Researcher: The target is a GIY-YIG domain-containing protein from Archaeoglobaceae, and the site is a pair of helices with an adjoining loop. The binder is a nanobody, numbered sequentially rather than by an antibody scheme.

Target sequence: MYSCEHKDSGKKEWLPSYNYILRLHTYCGSCGTVKNVTTDRGRGIGYFSNVLSRMRAHLERKGYKVGRAQIRLVLLEFESSGFADPYSVSFSQQKEVFAAIVRKYVKVTKGYVMGFME

Starting nanobody: QVQLQESGGGLVQAGGSLRLSCAASGYTVSKRNNGWYRQAPGKEREFVAAILVSGVLNYADSVKGRFTISRDNAKNTVYLQMNSLKPEDTAVYYCAANELGRYGKTYWGQGTQVTVSS

The two are predicted to dock like this:
């Protein structure tokens, strides 16, 4: 038998990830398969990747080209800074560093970038 | 092989200044995120300052306005200028360099002691 209906509600546990974000893992109680993985803060690297995606889309609608290489560089630099970890720094500090990095690779104002973040 | 060597620590009176140096070999300081961290006895290592590959600067709130991180690409050296020193700044100071990317390694120096007397 190689199927499981995943009827058991399963265990939940918070596990660290390699990028210092705690993630809630939800498991099937019958087979142990990971059902869901979420974060408890929602402001890890995935959040900032989404911000960049929305910003890029908005800029491209206005005729500005933002290459995938620029997006990759922003994320690599931000992630490597340690500021992508919501448990080590405040959201305000994350936004400041992130916006500063974006502006090194993309010609936009600080206010424009900040407008994509809560 | 990446090597980081701190120097410039010592004993200084409160209100005084010190300049720490981190001589890097095995990589180019402008190609990585570089930072300073500190650890007082019995405490966790804490972030002090960073200069990112793009040139973005960031500081812990406790040192803003008093400390300045910089780099000299010709000398392949990262500096921490510490002014208006307080007894609370007493710690072993470590320089660090991060490889870019999710799986990038962090390299640490051996540390230099800074002691601020009242």
């Amino acid at each position: 038998m190689y199927s499981c209906e995943h009827k058991d509600s399963g265990k939940k546990e918070w596990l660290p990830s390699y990028n210092y974000i705690l993630r809630l893992h939800t498991y099937c109680g019958s087979c142990g398969t990971v059902k869901n993985v979420t974060t408890d803060r929602g402001r890890g690297i995935g959040y900032f990747s989404n911000v960049l995606s929305r910003m890029r889309a908005h800029l491209e609608r206005k005729g500005y080209k933002v290459g995938r290489a620029q997006i990759r560089l922003v994320l690599l630099e931000f992630e490597s800074s340690g500021f992508a970890d919501p448990y080590s720094v405040s959201f305000s500090q994350q936004k400041e560093v992130f916006a500063a990095i974006v502006r090194k690779y993309v010609k936009v104002t600080k206010g424009y970038v900040m407008g994509f973040m809560e | 092989q990446v090597q980081l060597q701190e120097s410039g620590g010592g004993l200084v009176q409160a209100g005084g200044s010190l300049r720490l140096s981190c001589a890097a070999s095995g990589y180019t300081v402008s190609k990585r995120n570089n930072g300073w961290y500190r650890q007082a006895p019995g405490k966790e290592r804490e972030f002090v300052a960073a200069i990112l590959v793009s040139g973005v600067l960031n500081y812990a709130d406790s040192v803003k306005g008093r400390f300045t991180i910089s780099r000299d690409n010709a000398k392949n050296t990262v500096y921490l200028q510490m002014n208006s020193l307080k007894p609370e700044d007493t710690a072993v100071y470590y320089c660090a360099a991060n490889e870019l990317g999710r799986y990038g390694k962090t390299y640490w120096g051996q540390g230099t002691q800074v002691t601020v007397s009242s």

Modeller: The structures and binding effects I describe are computed estimates, and none is measured. At the start, the nanobody's CDR2 lies against the helices, CDR1 and CDR3 reach the target stretch from Glu77 to Ser80, and framework Phe47 rests on the target's loop residue Phe83.

Researcher: How does predicted affinity change with arginine in place of Asn98, in CDR3?

Modeller: It rises. Asn98 hydrogen-bonds to the backbone of target Ser80, whereas arginine lies against Ser80 and Phe83, so its longer chain may cover the loop better. The pose also shifts: binder Phe47 gains target Ser88 and Val89, binder Asn58 leaves Phe83, and binder Arg102 loses its salt bridge to target Glu79. This variant becomes the running best.

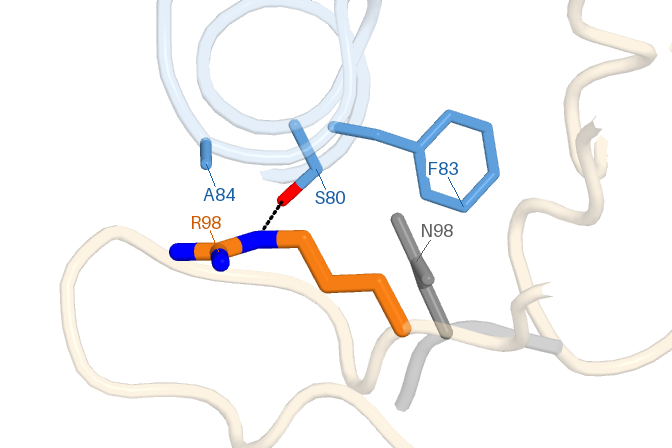
Arginine (orange) in place of Asn98 (gray), with target Ser80, Phe83 and Ala84 in blue. The close-ups each come from a single predicted structure, whose polar contacts are dashed; the discussion ignores those that don't recur across predictions.

Researcher: Will the target be bound less tightly with tyrosine in place of Gly35, in CDR1?

Modeller: Yes, less tightly, by prediction. Gly35 only grazes target Phe83, and the variant has no reliable pose. There may be too little room for a ring, and glycine stays.

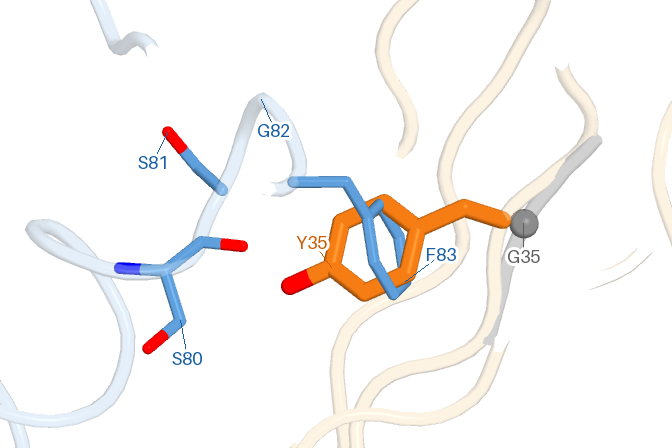
Tyrosine in place of Gly35, overlaid on the earlier pose beside target Ser80 to Phe83.

Researcher: Would you expect leucine in place of Asn33, glutamate in place of Val53 and proline in place of Arg102 to destabilise the complex?

Modeller: Yes, it is predicted to be greatly destabilised, with no dependable pose. In the running best, Asn33 hydrogen-bonds to the backbone of target Glu77 and Ser80, which leucine's side chain cannot do. Val53 brushes Glu77, where another acid could be repelled. Arg102 touches target Pro16 and Tyr20 and makes a backbone hydrogen bond to Glu79 that proline might disturb. Any of these could be responsible.

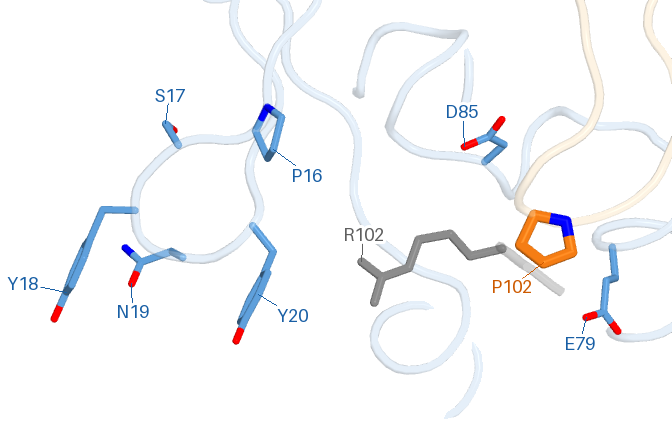
Proline in place of Arg102, with target residues including Pro16, Tyr20 and Glu79.

Researcher: Choose one label for isoleucine in place of Asn34, in CDR1: beneficial, detrimental or neutral.

Modeller: Strongly detrimental to predicted binding. Asn34 hardly reaches target Phe83, and the variant cannot be placed with confidence, so the contacts don't explain a loss this large.

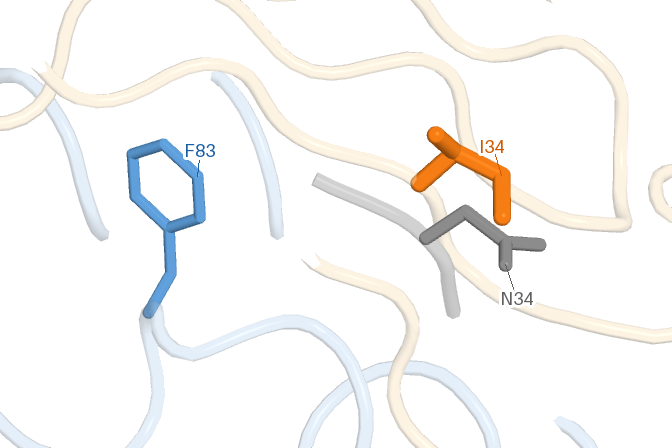
Isoleucine in place of Asn34, near target Phe83.

Researcher: I only have budget for variants that improve binding. Does proline in place of Leu52, in CDR2, qualify?

Modeller: It doesn't; predicted binding drops sharply. Leu52 nestles against target Glu77, Ser81 and Ile101, spanning both helices. With proline no clear pose emerges, perhaps because it lacks that reach and constrains the backbone.

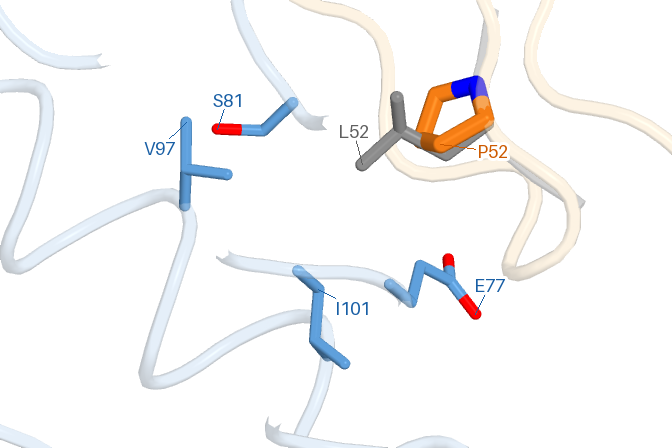
Proline in place of Leu52, overlaid on the earlier pose with target Glu77, Ser81, Val97 and Ile101.

Researcher: Tell me what aspartate in place of Ser54, in CDR2, does to affinity.

Modeller: It lowers predicted affinity greatly. Ser54 hydrogen-bonds to target Glu77 through both backbone and side chain, and sits against target Lys104 and Tyr105. Aspartate leaves the pose uncertain, plausibly because it replaces a hydrogen-bond donor with a negative charge facing Glu77.

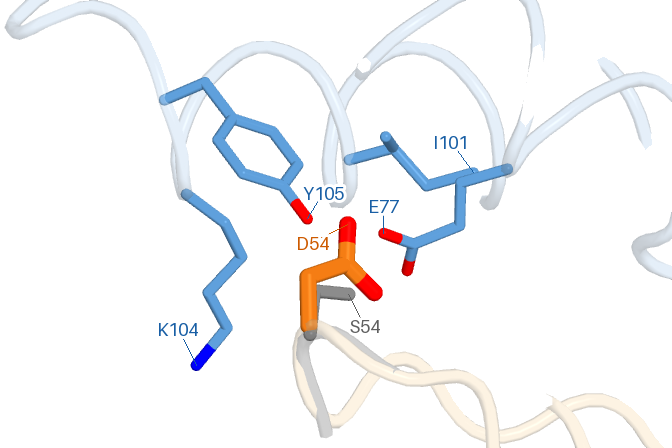
Aspartate in place of Ser54, overlaid on the earlier pose with target Glu77, Lys104 and Tyr105.

Researcher: Describe the change in predicted affinity with leucine in place of Asn58, in CDR2.

Modeller: Predicted affinity rises. Asn58 by now hydrogen-bonds to the backbone of target Ser81 and touches Val97. Leucine gives up that bond and meets both Phe83 and Val97, a nonpolar patch that probably suits a hydrocarbon side chain better. The pose shifts, and binder Phe47 leaves target Ser88 and Val89. Leu58 joins Arg98 in the running best.

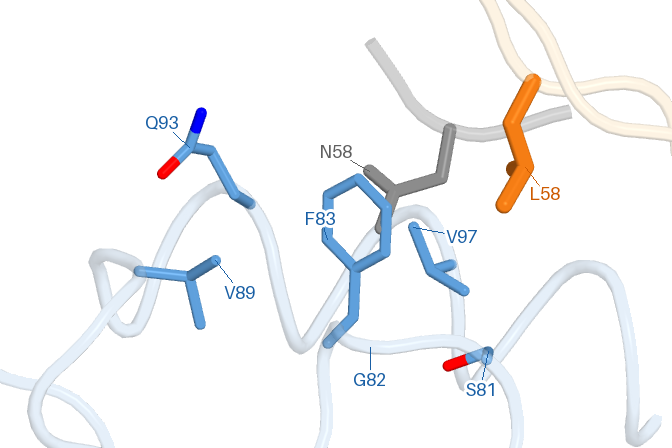
Leucine in place of Asn58, with target residues including Ser81, Phe83 and Val97.

Researcher: Will the target be held less tightly with proline in place of Thr106, in CDR3?

Modeller: Yes, the modelled hold is far weaker, so threonine stays in the running best. Neither residue makes lasting contact with the target, so the contacts offer no explanation.

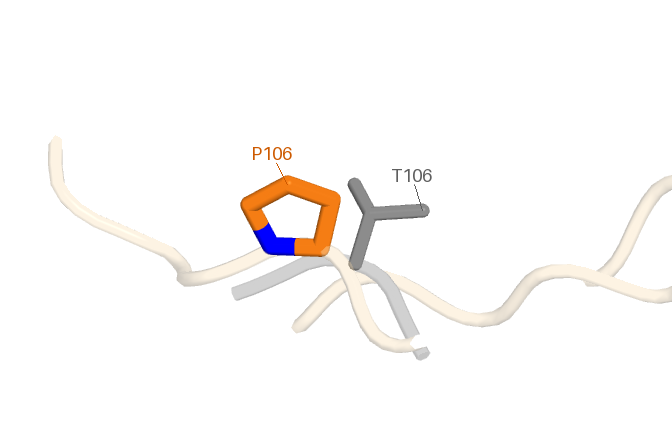
Proline in place of Thr106, with no target residue near enough to draw.

Researcher: Would you expect asparagine in place of Leu52 to destabilise the complex?

Modeller: Yes, severe destabilisation is expected, and the pose is unresolved. Asparagine is close to leucine in size but polar, a poor partner for target Ile101. Together with the proline result, this suggests that both leucine's shape and its nonpolar surface matter.

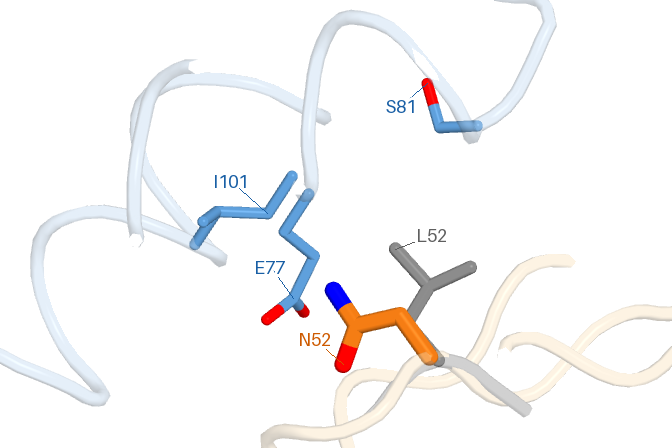
Asparagine in place of Leu52, overlaid on the earlier pose with target Glu77, Ser81 and Ile101.

Researcher: Beneficial, detrimental or neutral: glutamate in place of Val53, asparagine in place of Leu58 and proline in place of Arg102?

Modeller: Highly detrimental, as computed, with no trustworthy pose. In the running best, Val53 skims target Glu77 and Tyr105, Leu58 covers target Phe83 and Val97, and Arg102 leans on target Glu79. Restoring asparagine undoes an earlier gain, but the added acid or the rigid proline may also contribute.

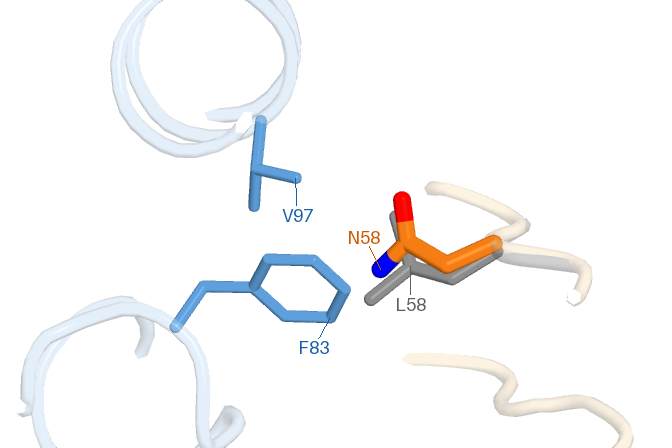
Asparagine in place of Leu58, overlaid on the earlier pose with target Phe83 and Val97.

Researcher: Does a variant with tyrosine in place of Arg32, isoleucine in place of Leu58 and serine in place of Tyr103 qualify for my budget?

Modeller: It qualifies; predicted binding goes up. Isoleucine keeps leucine's contacts with target Phe83 and Val97, while binder positions 32, in CDR1, and 103, in CDR3, have no consistent contact before or after. Isoleucine's branching may fit better, but no substitution can be credited alone. All three enter the running best.

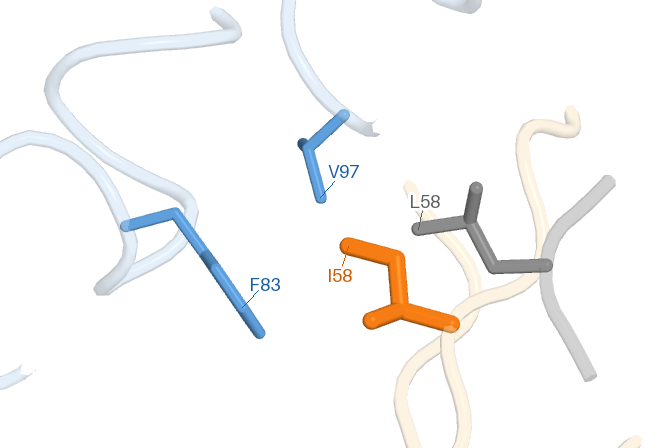
Isoleucine in place of Leu58, with target Phe83 and Val97.

Researcher: Tell me what serine in place of Asn33, leucine in place of Val56 and methionine in place of Leu100 do to affinity.

Modeller: They lower predicted affinity steeply and leave the pose in doubt. Serine may be too short for Asn33's bonds to the backbone of target Glu77 and Ser80. Val56 fits against target Ala100, Ile101 and Lys104, where leucine could be crowded. Leu100 rests on target Glu77, and methionine is more flexible. Their effects can't be separated.

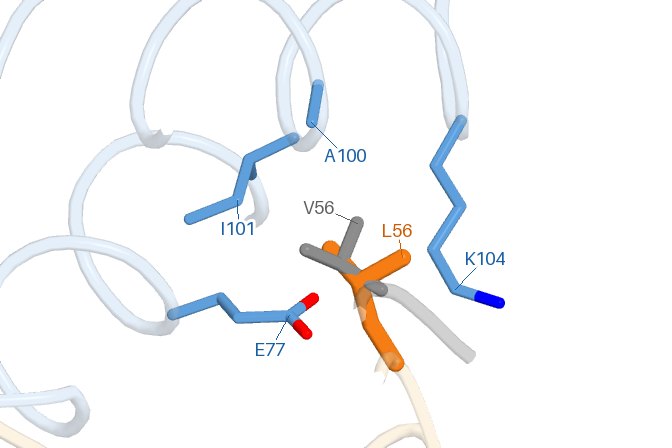
Leucine in place of Val56, with target Glu77, Ala100, Ile101 and Lys104.

Researcher: On the present running best, how does predicted affinity change with proline in place of Thr106?

Modeller: It rises, and Pro106 is carried forward. Again neither residue steadily touches the target. Binder Arg102 loses a salt bridge to target Glu79 that had re-formed, which hardly explains a gain. The same substitution is strongly unfavorable before the changes at positions 32, 58 and 103, so its effect seems to depend on them, perhaps through the shape of CDR3.

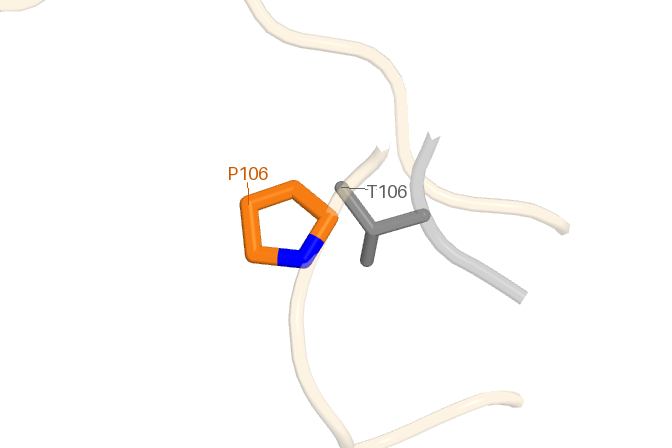
Proline in place of Thr106, with no target residue within drawing range.

Researcher: Will binding be less tight with isoleucine in place of Val53, proline in place of Arg102 and arginine in place of Pro106?

Modeller: Yes, far less tight in the prediction. Ile53 and Pro102 make fuller contact than their predecessors with target Glu77 and Glu79 respectively, and position 106 still has no steady partner. However, binder Leu100 comes away from target Leu76 and Glu77. Moving a proline within CDR3 may reshape the loop at a cost that outweighs the new contacts.

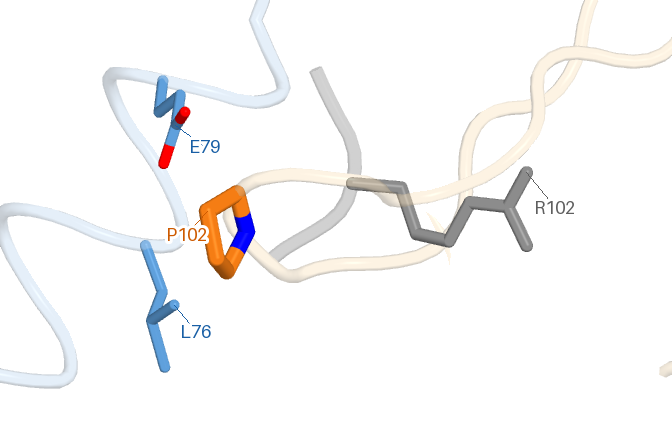
Proline in place of Arg102, with the earlier binder overlaid on the new pose beside target Leu76 and Glu79.

Researcher: Would you expect aspartate in place of Gly55, threonine in place of Glu99 and proline in place of Leu100 to destabilise the complex?

Modeller: Yes, it is expected to be much less stable, and no convincing pose appears. Gly55 and Glu99 only graze target Lys104 and Ser80 respectively, while Leu100 lies against target Leu76 and Glu77. Losing that leucine is a plausible cause, though the other substitutions could also distort their loops.

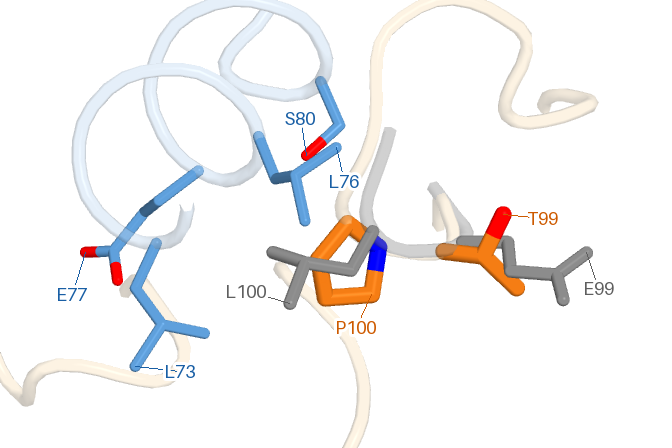
Proline in place of Leu100 and threonine in place of Glu99, overlaid on the earlier pose with target Leu73, Leu76, Glu77 and Ser80.

Researcher: Which label fits phenylalanine in place of Asn33, in CDR1: beneficial, detrimental or neutral?

Modeller: Detrimental, with a large predicted loss. Asn33 hydrogen-bonds to the backbone of target Glu77 and Ser80 and to Ser80's side chain. Phenylalanine simply rests on target Ser81. Binder Arg98 gains a bond to the Ser80 backbone, but that apparently cannot replace asparagine's polar network.

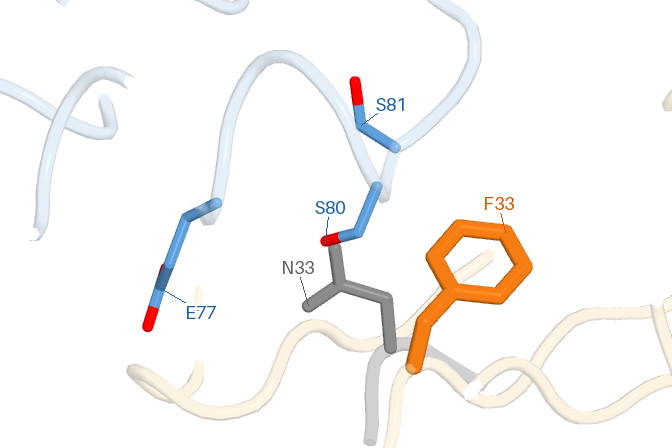
Phenylalanine in place of Asn33, with target Glu77, Ser80 and Ser81.

Researcher: Which design is best overall?

Modeller: The one carrying Tyr32, Ile58, Arg98, Ser103 and Pro106. It is predicted to bind far better than the start, with a confidently modelled interface.

Final sequence: QVQLQESGGGLVQAGGSLRLSCAASGYTVSKYNNGWYRQAPGKEREFVAAILVSGVLIYADSVKGRFTISRDNAKNTVYLQMNSLKPEDTAVYYCAARELGRSGKPYWGQGTQVTVSS

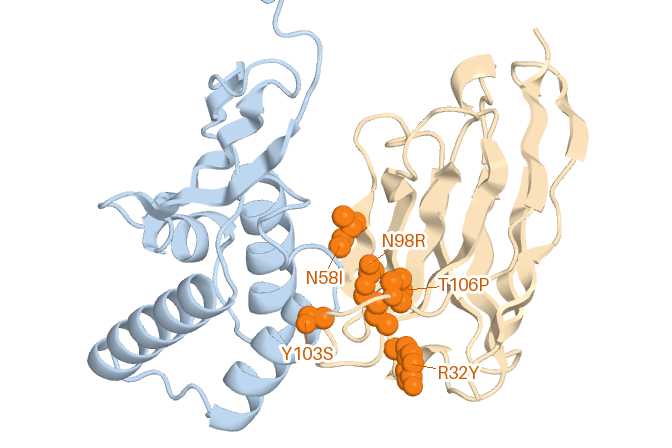
The whole final complex, with the target pale blue, the binder pale orange and side chains that differ from the start as orange spheres.

Researcher: What does this target want from a binder?

Modeller: The predictions favor small polar side chains at binder Asn33 and Ser54, which between them hydrogen-bond to target Glu77 and Ser80. Around these they favor nonpolar ones: Leu52 and Val56 against target Ile101, Phe47 on target Phe83, isoleucine or leucine at 58 over target Phe83 and Val97, and Leu100 on target Leu76 and Glu77. In CDR3, a long arginine at 98 against target Ser80 is preferred to asparagine. In the final design, binder Gly101 also bonds backbone to backbone with target Leu76, and binder Ser103 touches target Glu79.

They disfavor an aromatic ring at binder positions 33 or 35, isoleucine at 34, proline or asparagine at 52, and aspartate at 54. Every variant with proline at 102 fares poorly, though always alongside other substitutions. Proline at 106 is favored only with Tyr32, Ile58 and Ser103 already present, so judge it together with the surrounding sequence.